The target is a tRNA/rRNA methyltransferase SpoU type domain-containing protein from Candidatus Moranbacteria.

Target sequence: MGSKRSVVLVAHDIRSAHNVGAFFRTANGAGVEKIYLSGYTPTPSAKKHFLSPAEKALRKTALGAEESVPWEKHEAVLPLLAELKARGYMLVALEQSEGSVDYRTALPAEKIALLVGNEVEGVPQEALRTCDMILEIPMRGNKNSLNVSVAAGIALYQITGTIGDDENKHEK

Starting minibinder: SFRERKAAIQSQANQLADFAQREGGKRGSNGEAVLKAYAEIVPLQGKLSRVFEEEEAWRAAGGHHDQ

The two are predicted to dock like this:
């Protein structure tokens, strides 16, 4: 065992550029290899001036992580998921849904694509049906209070098993 | 009160999330601390849910003041 997983994040129809920026910071820290921004999800801008409010919000929260973590824009999520599956990724959705299991459940794959969706509507049903597993963060009576960027952080750090590269922890 | 209890729990969760997102974005961050912070948010959400359940039950029993 011992080998690190390859983990990518698929963020579909995320409304808030603030959340997208947070995805980048989390991905950078957790060792996520790439972020796929699909649908209407805001994307980073290379512009230096005249940023839209969304571009400013993304940059403010990403704090340079958008330059460190590779990313791609995709118009439609289903073709993207099919491509990732064809490349050997286990497709895993993060959603409070029928058939979901606890986010701490072991994932039997070396390559994981974690899918998160719209802040209100969640992951589209057709996308969920393509996923091999659906993870949930256990919550009761407060199902709309956990921000998607926080939920993604919880799940990604669990999935990657990433403990920061502080030297002494890893024995040299 | 229910309001104060909810606010206190939410504040704790927010502090952990803020820490995790700030520290998790840095190269060479303390991943153990970040992982721990994220893991600690989950039980706080459970505590918050229980307060909401208590308030709902109290309100259904006719309560309106002195939460």
């Amino acid at each position: 065992m011992g080998s690190k997983r390859s983990v990518v994040l698929v963020a579909h129809d995320i409304r808030s550029a603030h959340n997208v920026g947070a995805f980048f910071r989390t991905a950078n820290g957790a060792g996520v290899e790439k972020i796929y921004l699909s649908g209407y999800t805001p994307t980073p801008s290379a512009k230096k001036h005249f940023l839209s409010p969304a571009e400013k919000a993304l940059r403010k929260t990403a704090l340079g992580a958008e330059e460190s973590v590779p990313w791609e824009k995709h118009e439609a999520v289903l073709p993207l998921l099919a491509e990732l599956k064809a490349r050997g990724y286990m497709l895993v959705a993060l959603e409070q849904s029928e058939g979901s299991v606890d986010y701490r459940t072991a994932l039997p794959a070396e390559k994981i694509a974690l899918l998160v969706g719209n802040e209100v509507e969640g992951v589209p049903q057709e996308a969920l049906r393509t996923c091999d597993m659906i993870l949930e963060i256990p919550m009761r009576g407060n199902k709309n209070s956990l921000n998607v960027s926080v939920a993604a952080g919880i799940a990604l750090y669990q999935i990657t098993g990433t403990i920061g590269d502080d030297e002494n922890k890893h024995e040299k | 009160s229910f309001r104060e209890r909810k606010a206190a729990i939410q504040s704790q969760a927010n502090q952990l999330a803020d820490f995790a997102q700030r520290e998790g974005g840095k190269r060479g961050s303390n991943g153990e601390a970040v992982l721990k912070a994220y893991a600690e948010i989950v039980p706080l959400q459970g505590k918050l849910s229980r307060v909401f359940e208590e308030e709902e039950a109290w309100r259904a029993a006719g309560g309106h003041h002195d939460q």

All structures and binding outcomes here are computed, not measured.

The first variant makes the swap Gly31Arg in the binder's second helix, where the glycine only grazes target Tyr157, Thr162 and Ile163. The swap is predicted to improve binding. The arginine lies against target Tyr157 and Thr160, and hydrogen-bonds to the Thr160 side chain and the backbones of Ala30, Tyr157 and Thr160. Its long reach and multiple hydrogen-bond donors probably outweigh two losses: binder Tyr38's bond to target Thr26, and binder Ile41's packing against target Ile154. This variant becomes the running best.

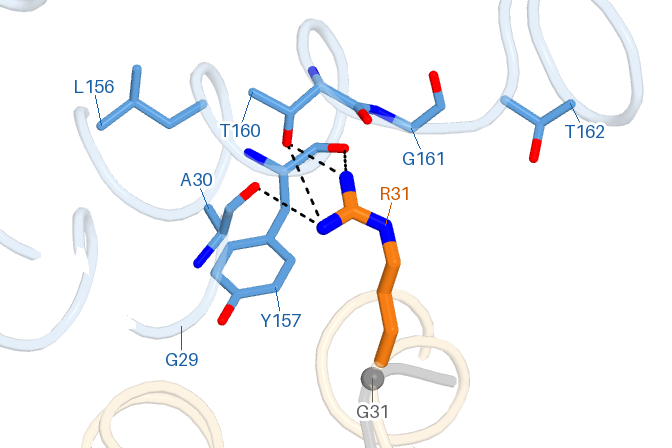
Gly31Arg near target Ala30, Tyr157 and Thr160, with the old side chain gray, the new one orange and target residues blue. Only one of the repeated predictions is pictured each time, with dashes for its possible hydrogen bonds; some don't hold up in repeat predictions, and the text doesn't count them.

Next, Arg31Phe replaces that arginine, while Val42Glu changes a second-helix valine nestled against target Tyr103, Ile137 and Ile154. The modelled interaction gets much weaker, and the binder has no reliable placement. Phenylalanine cannot make arginine's side-chain hydrogen bonds, and glutamate brings a charge to a hydrophobic patch, so either could be responsible. Neither is kept.

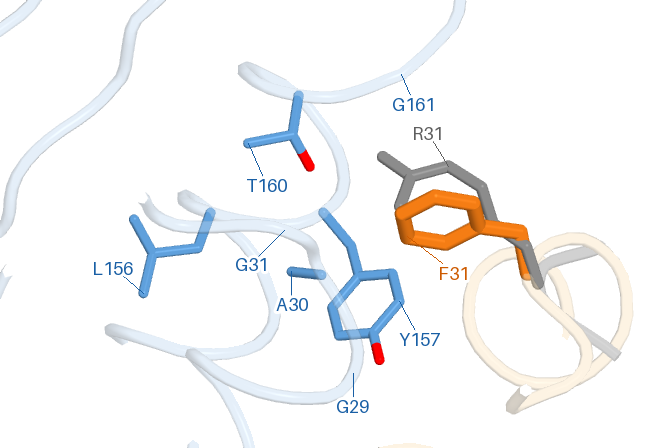
Arg31Phe, overlaid on the earlier design's pose, near target Ala30, Tyr157 and Thr160.

Lys26Ser alters a binder loop residue with no lasting target contact. It comes with Gln45Asn in the second helix, where the glutamine hydrogen-bonds to target Asn144 and rests on Leu146. Predicted binding is about the same. Ser26 brushes target Asn28 and Gly29, and the shorter Asn45 keeps Leu146 but not Asn144. Binder Ser49 also loses its bond to the backbone of target Arg140, suggesting that these polar links are dispensable here or their loss is offset. The running best stands.

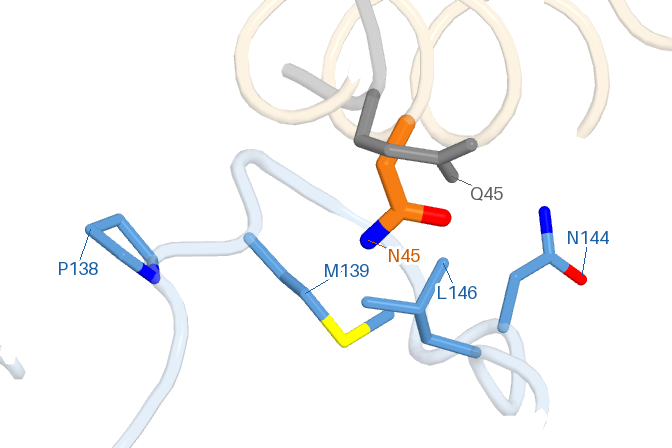
Gln45Asn beside target Met139, Asn144 and Leu146.

Val42Met changes the valine on the hydrophobic patch, and Ser49Lys replaces a second-helix serine bonded to target Asn144 and the Arg140 backbone. By the model, this variant is about as likely to bind as the running best. Met42 still meets target Tyr103 and Ile137, though not Ile154, while Lys49 lies along target Asn142 and Asn144. Both side chains are flexible, which may let them trade contacts at little cost. Neither is carried forward.

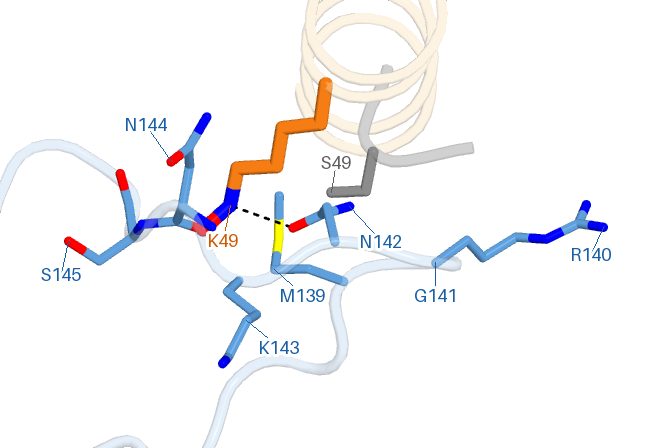
Ser49Lys beside the target stretch from Met139 to Ser145.

Tyr38Leu stands alone, changing a second-helix residue whose ring lies across target Gly153, Ile154 and Tyr157. It is predicted to impair binding, and no dependable pose emerges. Glycine leaves a shallow hollow on a helix that suits a broad aromatic ring, and leucine, although hydrophobic, probably fills it less well. Tyr38 stays.

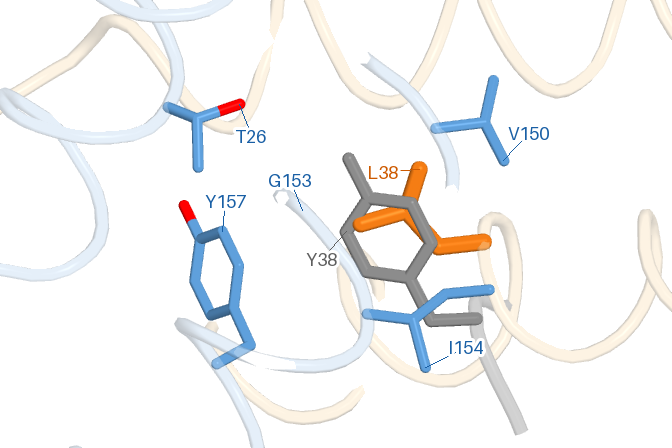
Tyr38Leu facing target Gly153, Ile154 and Tyr157.

Ile41Lys changes a second-helix residue at the fringe of target Leu146, Val150 and Ile154, while Ser49Tyr removes the serine bonded to target Arg140 and Asn144. The pair is predicted to diminish binding sharply, leaving the binder's position uncertain. A charge beside three hydrophobic residues may be costly, or the tyrosine may crowd the target loop. Both swaps are dropped.

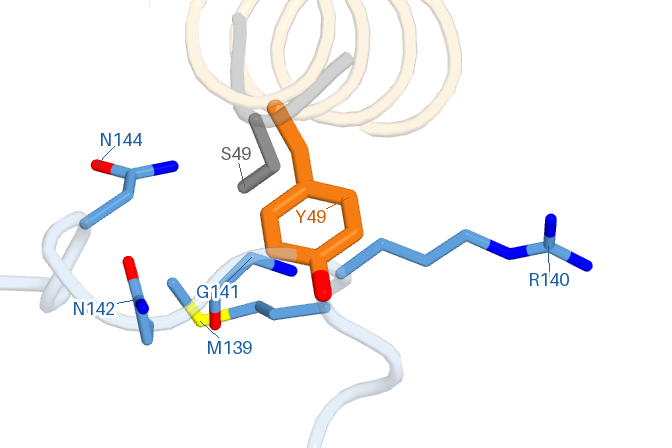
Ser49Tyr, overlaid on the earlier design's pose, near target Met139, Arg140 and Asn144.

Gly24Ala, in the first helix, is paired with Gln45Asn. The glycine's backbone hydrogen-bonds to target Gly29 and Tyr157, and the glutamine contacts target Asn144 and Leu146. The modelled interaction gets much stronger. Ala24 keeps the Gly29 bond, adds a backbone bond to target Asn28 and rests against Tyr157, while Asn45 now meets target Met139. Alanine may steady the helix while filling a small gap. The earlier neutral variant containing Gln45Asn points toward Ala24 as the cause, but neither swap is tested alone. Both join the running best.

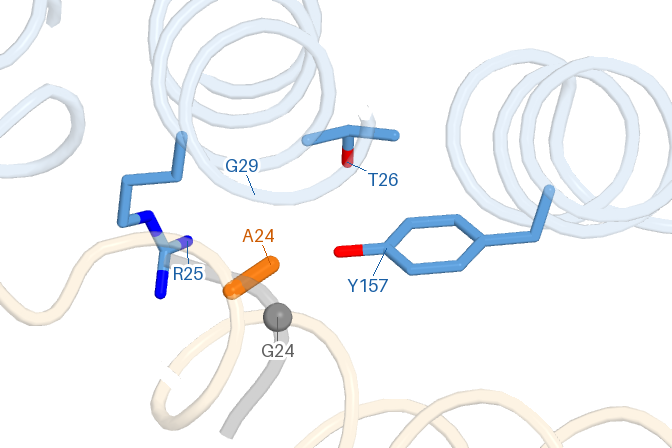
Gly24Ala among target Arg25, Thr26, Gly29 and Tyr157.

Arg22Tyr changes a first-helix residue that just skims target Arg25, and Tyr38Arg replaces the ring over target Gly153, Ile154 and Tyr157. This variant is far less likely to bind, by the model, which cannot place it with confidence. Putting a charge in the ring's hydrophobic seat is a plausible cause, though position 22 may contribute. The running best is unchanged.

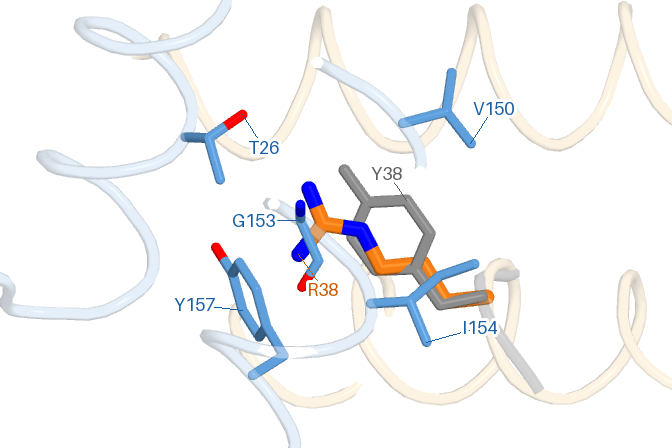
Tyr38Arg, overlaid on the earlier design's pose, near target Gly153, Ile154 and Tyr157.

Ala17Leu enlarges a first-helix side chain that sits against target Val150. The swap is predicted to impair binding severely, and yields no trustworthy complex. The alanine probably fills the available space already, so a larger hydrophobic group would push the helix away. Ala17 is retained.

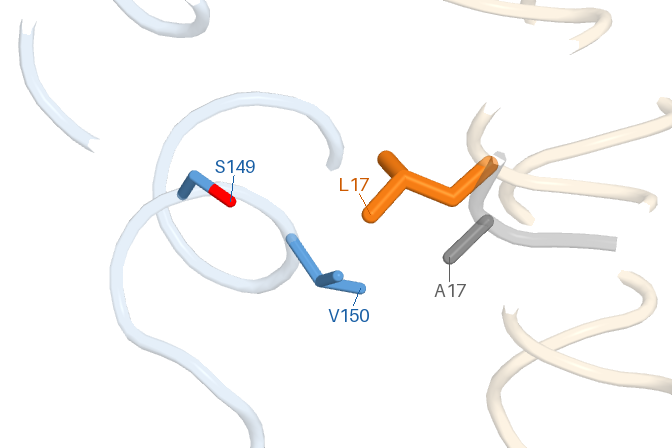
Ala17Leu next to target Ser149 and Val150.

In the second helix, Leu35Ile changes a residue resting on target Tyr157, and Glu53Gln neutralizes one in faint contact with target Arg140. The modelled interaction holds roughly steady. Ile35 still meets Tyr157, Gln53 only brushes Arg140 and Gly141, and binder Ser49 gains contact with target Met139. These conservative swaps seem to preserve what was there, and neither is adopted.

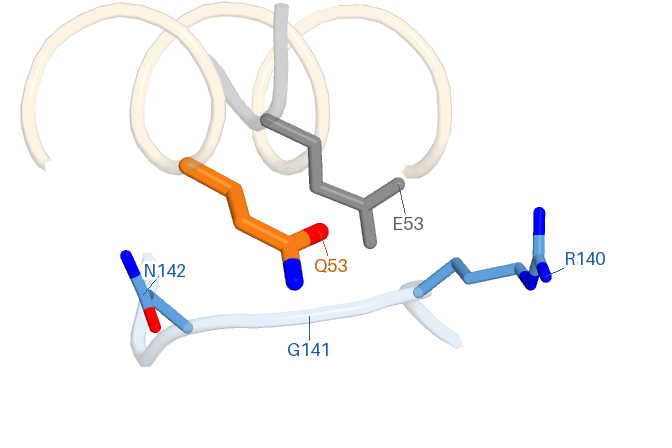
Glu53Gln near target Arg140, Gly141 and Asn142.

Gly25Met adds a side chain at the end of the first helix, where glycine lightly touches target Arg25 and Asn28. It is predicted to diminish binding greatly. The methionine reaches target Arg25, Leu63 and Ala65, but binder Ala17 leaves target Val150, and binder Gln21 and Ala24 lose their bonds to target Ser149 and Asn28, respectively. The new packing appears to come at the price of unseating the helix, so Gly25 stays.

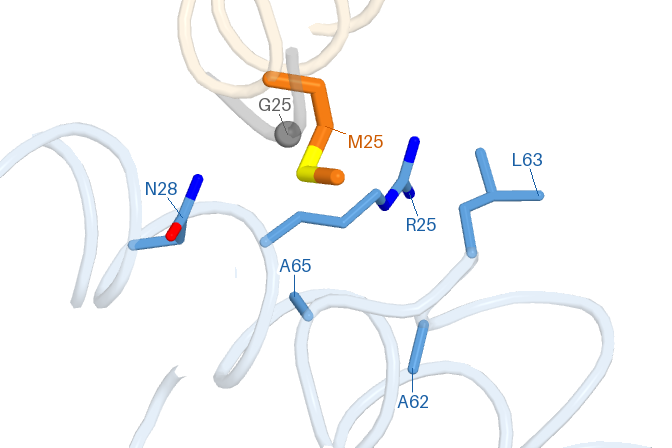
Gly25Met among target Arg25, Asn28, Leu63 and Ala65.

Tyr38Leu returns, now in a binder carrying Ala24 and Asn45, with the tyrosine still covering target Gly153, Ile154 and Tyr157. The modelled interaction gets much weaker, with no clear docking position. The gains made elsewhere evidently do not make up for losing the tyrosine, which is kept.

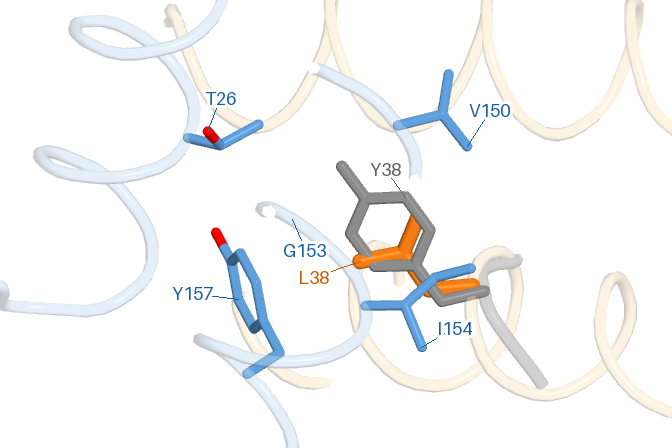
Tyr38Leu with target Thr26, Val150, Gly153, Ile154 and Tyr157.

Gly25Asn changes the glycine near target Arg25 and Asn28, and Ser49Phe replaces a serine lying against target Arg140. By the model, the variant is much less likely to bind. Asn25 touches Arg25 and hydrogen-bonds to target Asn28 and the Leu63 backbone, while Phe49 meets target Arg140 and Gly141. As with methionine at 25, binder Ala24 loses its bond to Asn28. That suggests crowding at position 25, although the phenylalanine may share the blame. Neither swap is kept.

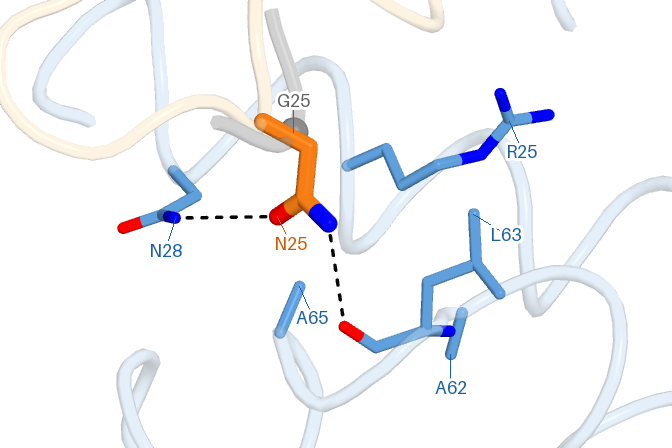
Gly25Asn among target Arg25, Asn28 and Leu63.

Leu35Ala trims a side chain resting on target Tyr157, while Gly46Leu adds one at a second-helix position without a consistent target contact. Together they are predicted to boost binding. Ala35 still reaches Tyr157, and Leu46 settles against target Pro138 and Met139. Binder Tyr38 regains its bond to target Thr26 and meets Val150, and binder Ile41 returns to target Ile154. Covering more hydrophobic surface while shedding bulk farther up may seat the helix better. Both swaps enter the running best.

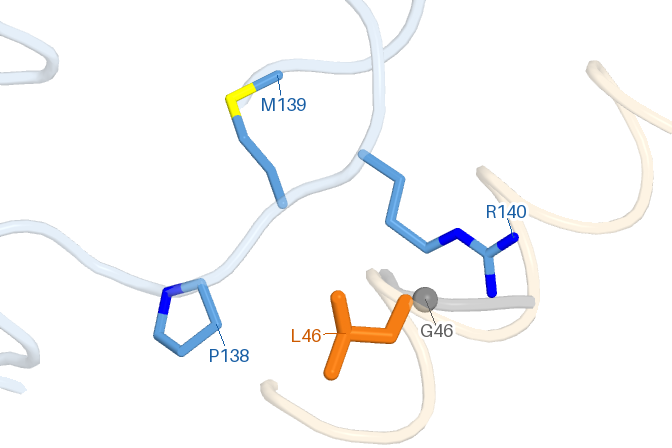
Gly46Leu beside target Pro138, Met139 and Arg140.

Gln21Trp replaces the first-helix glutamine bonded to target Ser149, and Tyr38Ser removes the side chain now engaging target Thr26, Val150, Gly153, Ile154 and Tyr157. The combination is predicted to impair binding heavily, and the model settles on no convincing arrangement. Serine would leave the ring's seat empty, and tryptophan may be too large for the glutamine's place. Both are set aside.

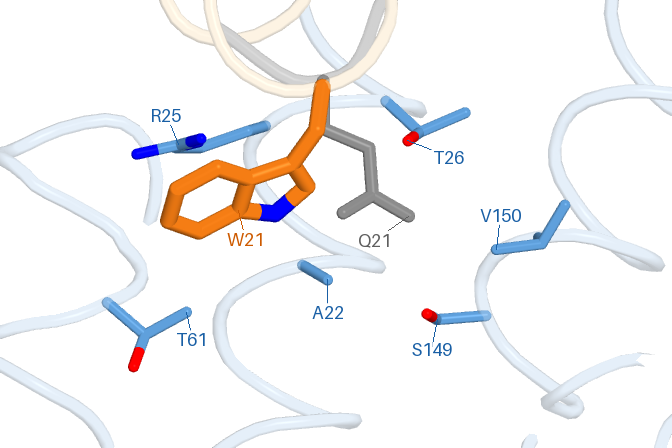
Gln21Trp, overlaid on the earlier design's pose, near target Arg25, Thr26 and Ser149.

Ala13Ile changes a first-helix residue with no regular target contact, and Ser49Asp changes the serine bonded to target Asn144 and the Arg140 backbone. The modelled interaction gets stronger. Asp49 keeps both bonds and lies against target Met139 and Arg140, so a compact, negative side chain may suit this loop with its positive residues. Ile13 still makes no steady contact, leaving any contribution from it unexplained. The running best takes both swaps.

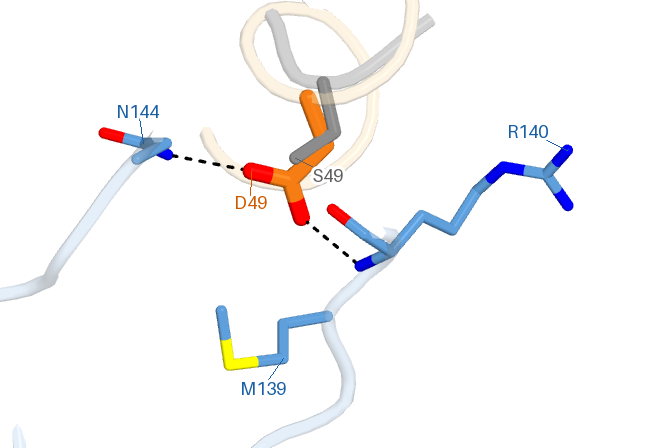
Ser49Asp beside target Met139, Arg140 and Asn144.

Ala24Lys alters the residue whose backbone bonds to target Asn28 and Gly29, and Arg31Val removes the arginine engaging target Tyr157 and Thr160. This variant is far less likely to bind, by the model, and its pose is unresolved. Lysine may not fit where the backbones approach so closely, and valine cannot replace arginine's hydrogen bonds. Ala24 and Arg31 remain.

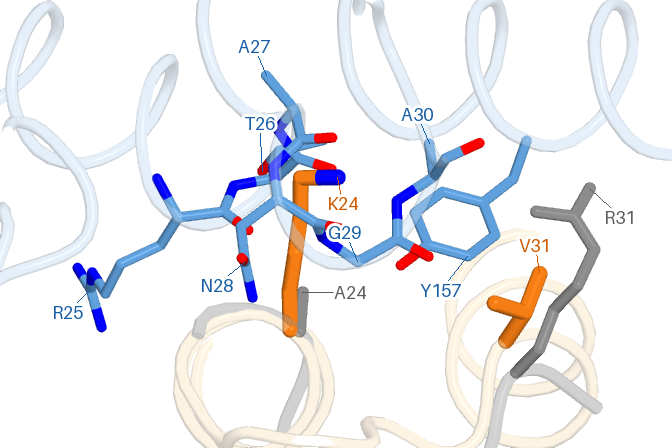
Arg31Val and Ala24Lys, overlaid on the earlier design's pose, near target Asn28, Gly29 and Tyr157.

Ile41Phe enlarges a residue now packed against target Val150 and Ile154, while Glu56Trp replaces a second-helix glutamate salt-bridged to target Lys143. The pair is predicted to diminish binding substantially. Phe41 keeps both neighbors, but Trp56 finds no stable partner. Binder Ala17, Tyr38 and Val42 also lose their respective contacts with target Val150, Thr26 and Ile154. The phenylalanine may wedge the surfaces apart, and the missing salt bridge may add to the cost. Neither swap goes forward.

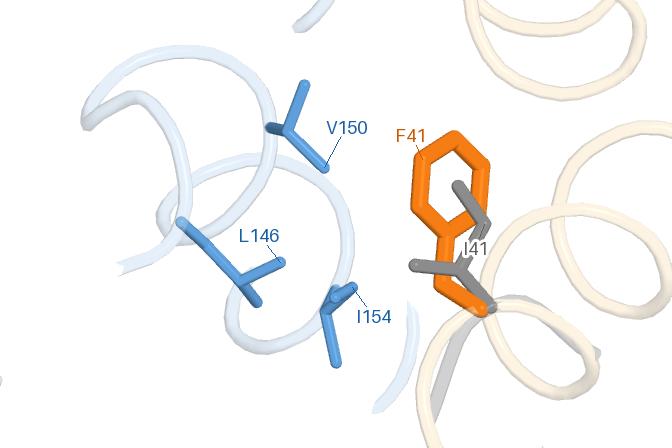
Ile41Phe facing target Leu146, Val150 and Ile154.

Val34Leu lengthens a second-helix side chain touching target Tyr157, and Glu53Asn replaces a glutamate that now forms a salt bridge with target Arg140. The modelled interaction gets weaker. Leu34 keeps Tyr157, while Asn53 bonds only to the Arg140 backbone. Binder Gln21 shifts from target Ser149 to Ala22 and Thr26, and binder Ala17 and Lys26 lose hold of target Val150 and Asn28, respectively. Either the lost charge pair or a displaced first helix could explain the result. Both swaps are discarded.

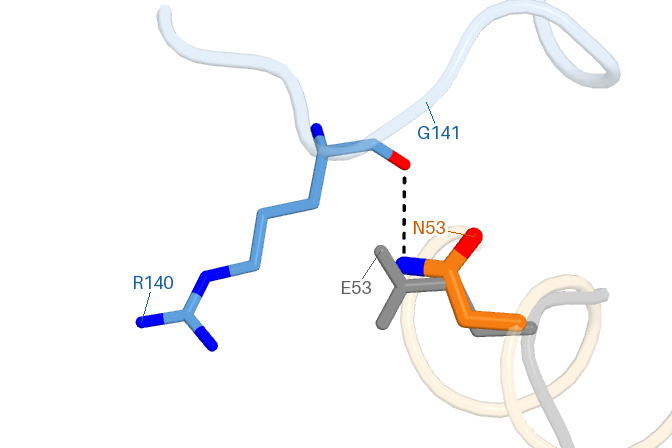
Glu53Asn near target Arg140 and Gly141.

The best design overall carries Ala13Ile, Gly24Ala, Gly31Arg, Leu35Ala, Gln45Asn, Gly46Leu and Ser49Asp. By the model, it is far more likely to bind than the starting design, and its interface is predicted with confidence.

Final sequence: SFRERKAAIQSQINQLADFAQREAGKRGSNREAVAKAYAEIVPLNLKLDRVFEEEEAWRAAGGHHDQ

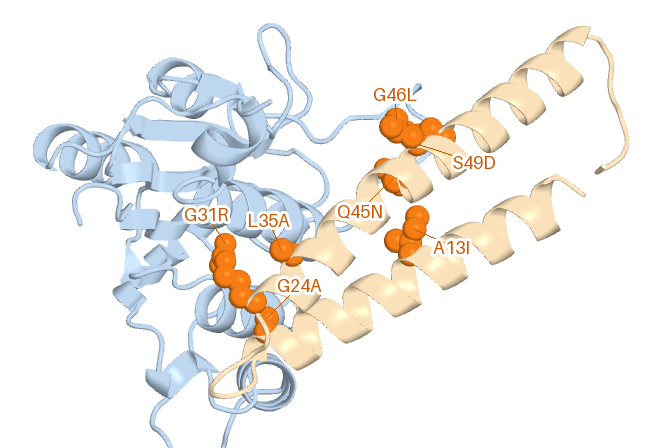
The final complex, with the target pale blue, the binder pale orange and side chains that differ from the start as orange spheres.

Against this target, the predictions favor a closely fitted hydrophobic center. Binder Tyr38 covers the target helix from Val150 to Tyr157 and hydrogen-bonds to Thr26. Around it, Val34, Ala35, Ile41 and Val42 supply small to medium nonpolar side chains, and Leu46 extends the packing to target Pro138 and Met139. Along the binder's first helix, the predictions favor small residues, namely Ala17, Ala24 and Gly25, with Gln21 bonding to target Ser149.

Polar residues are favored at both ends of the interface. At one, binder Arg31 reaches the backbone of target Tyr157 and Thr160. At the other, binder Asn45 and Asp49 hydrogen-bond to the target loop, and Glu53 and Glu56 pair with target Arg140 and Lys143, although these four positions are tested only in paired swaps.

The clearest things to avoid are leucine in place of Tyr38 and added bulk at binder positions 17 and 25, even when that bulk brings new contacts. Paired swaps also argue, less directly, against charges at 38, 41 and 42, large aromatic rings at 21, 41 and 49, and a long side chain at 24.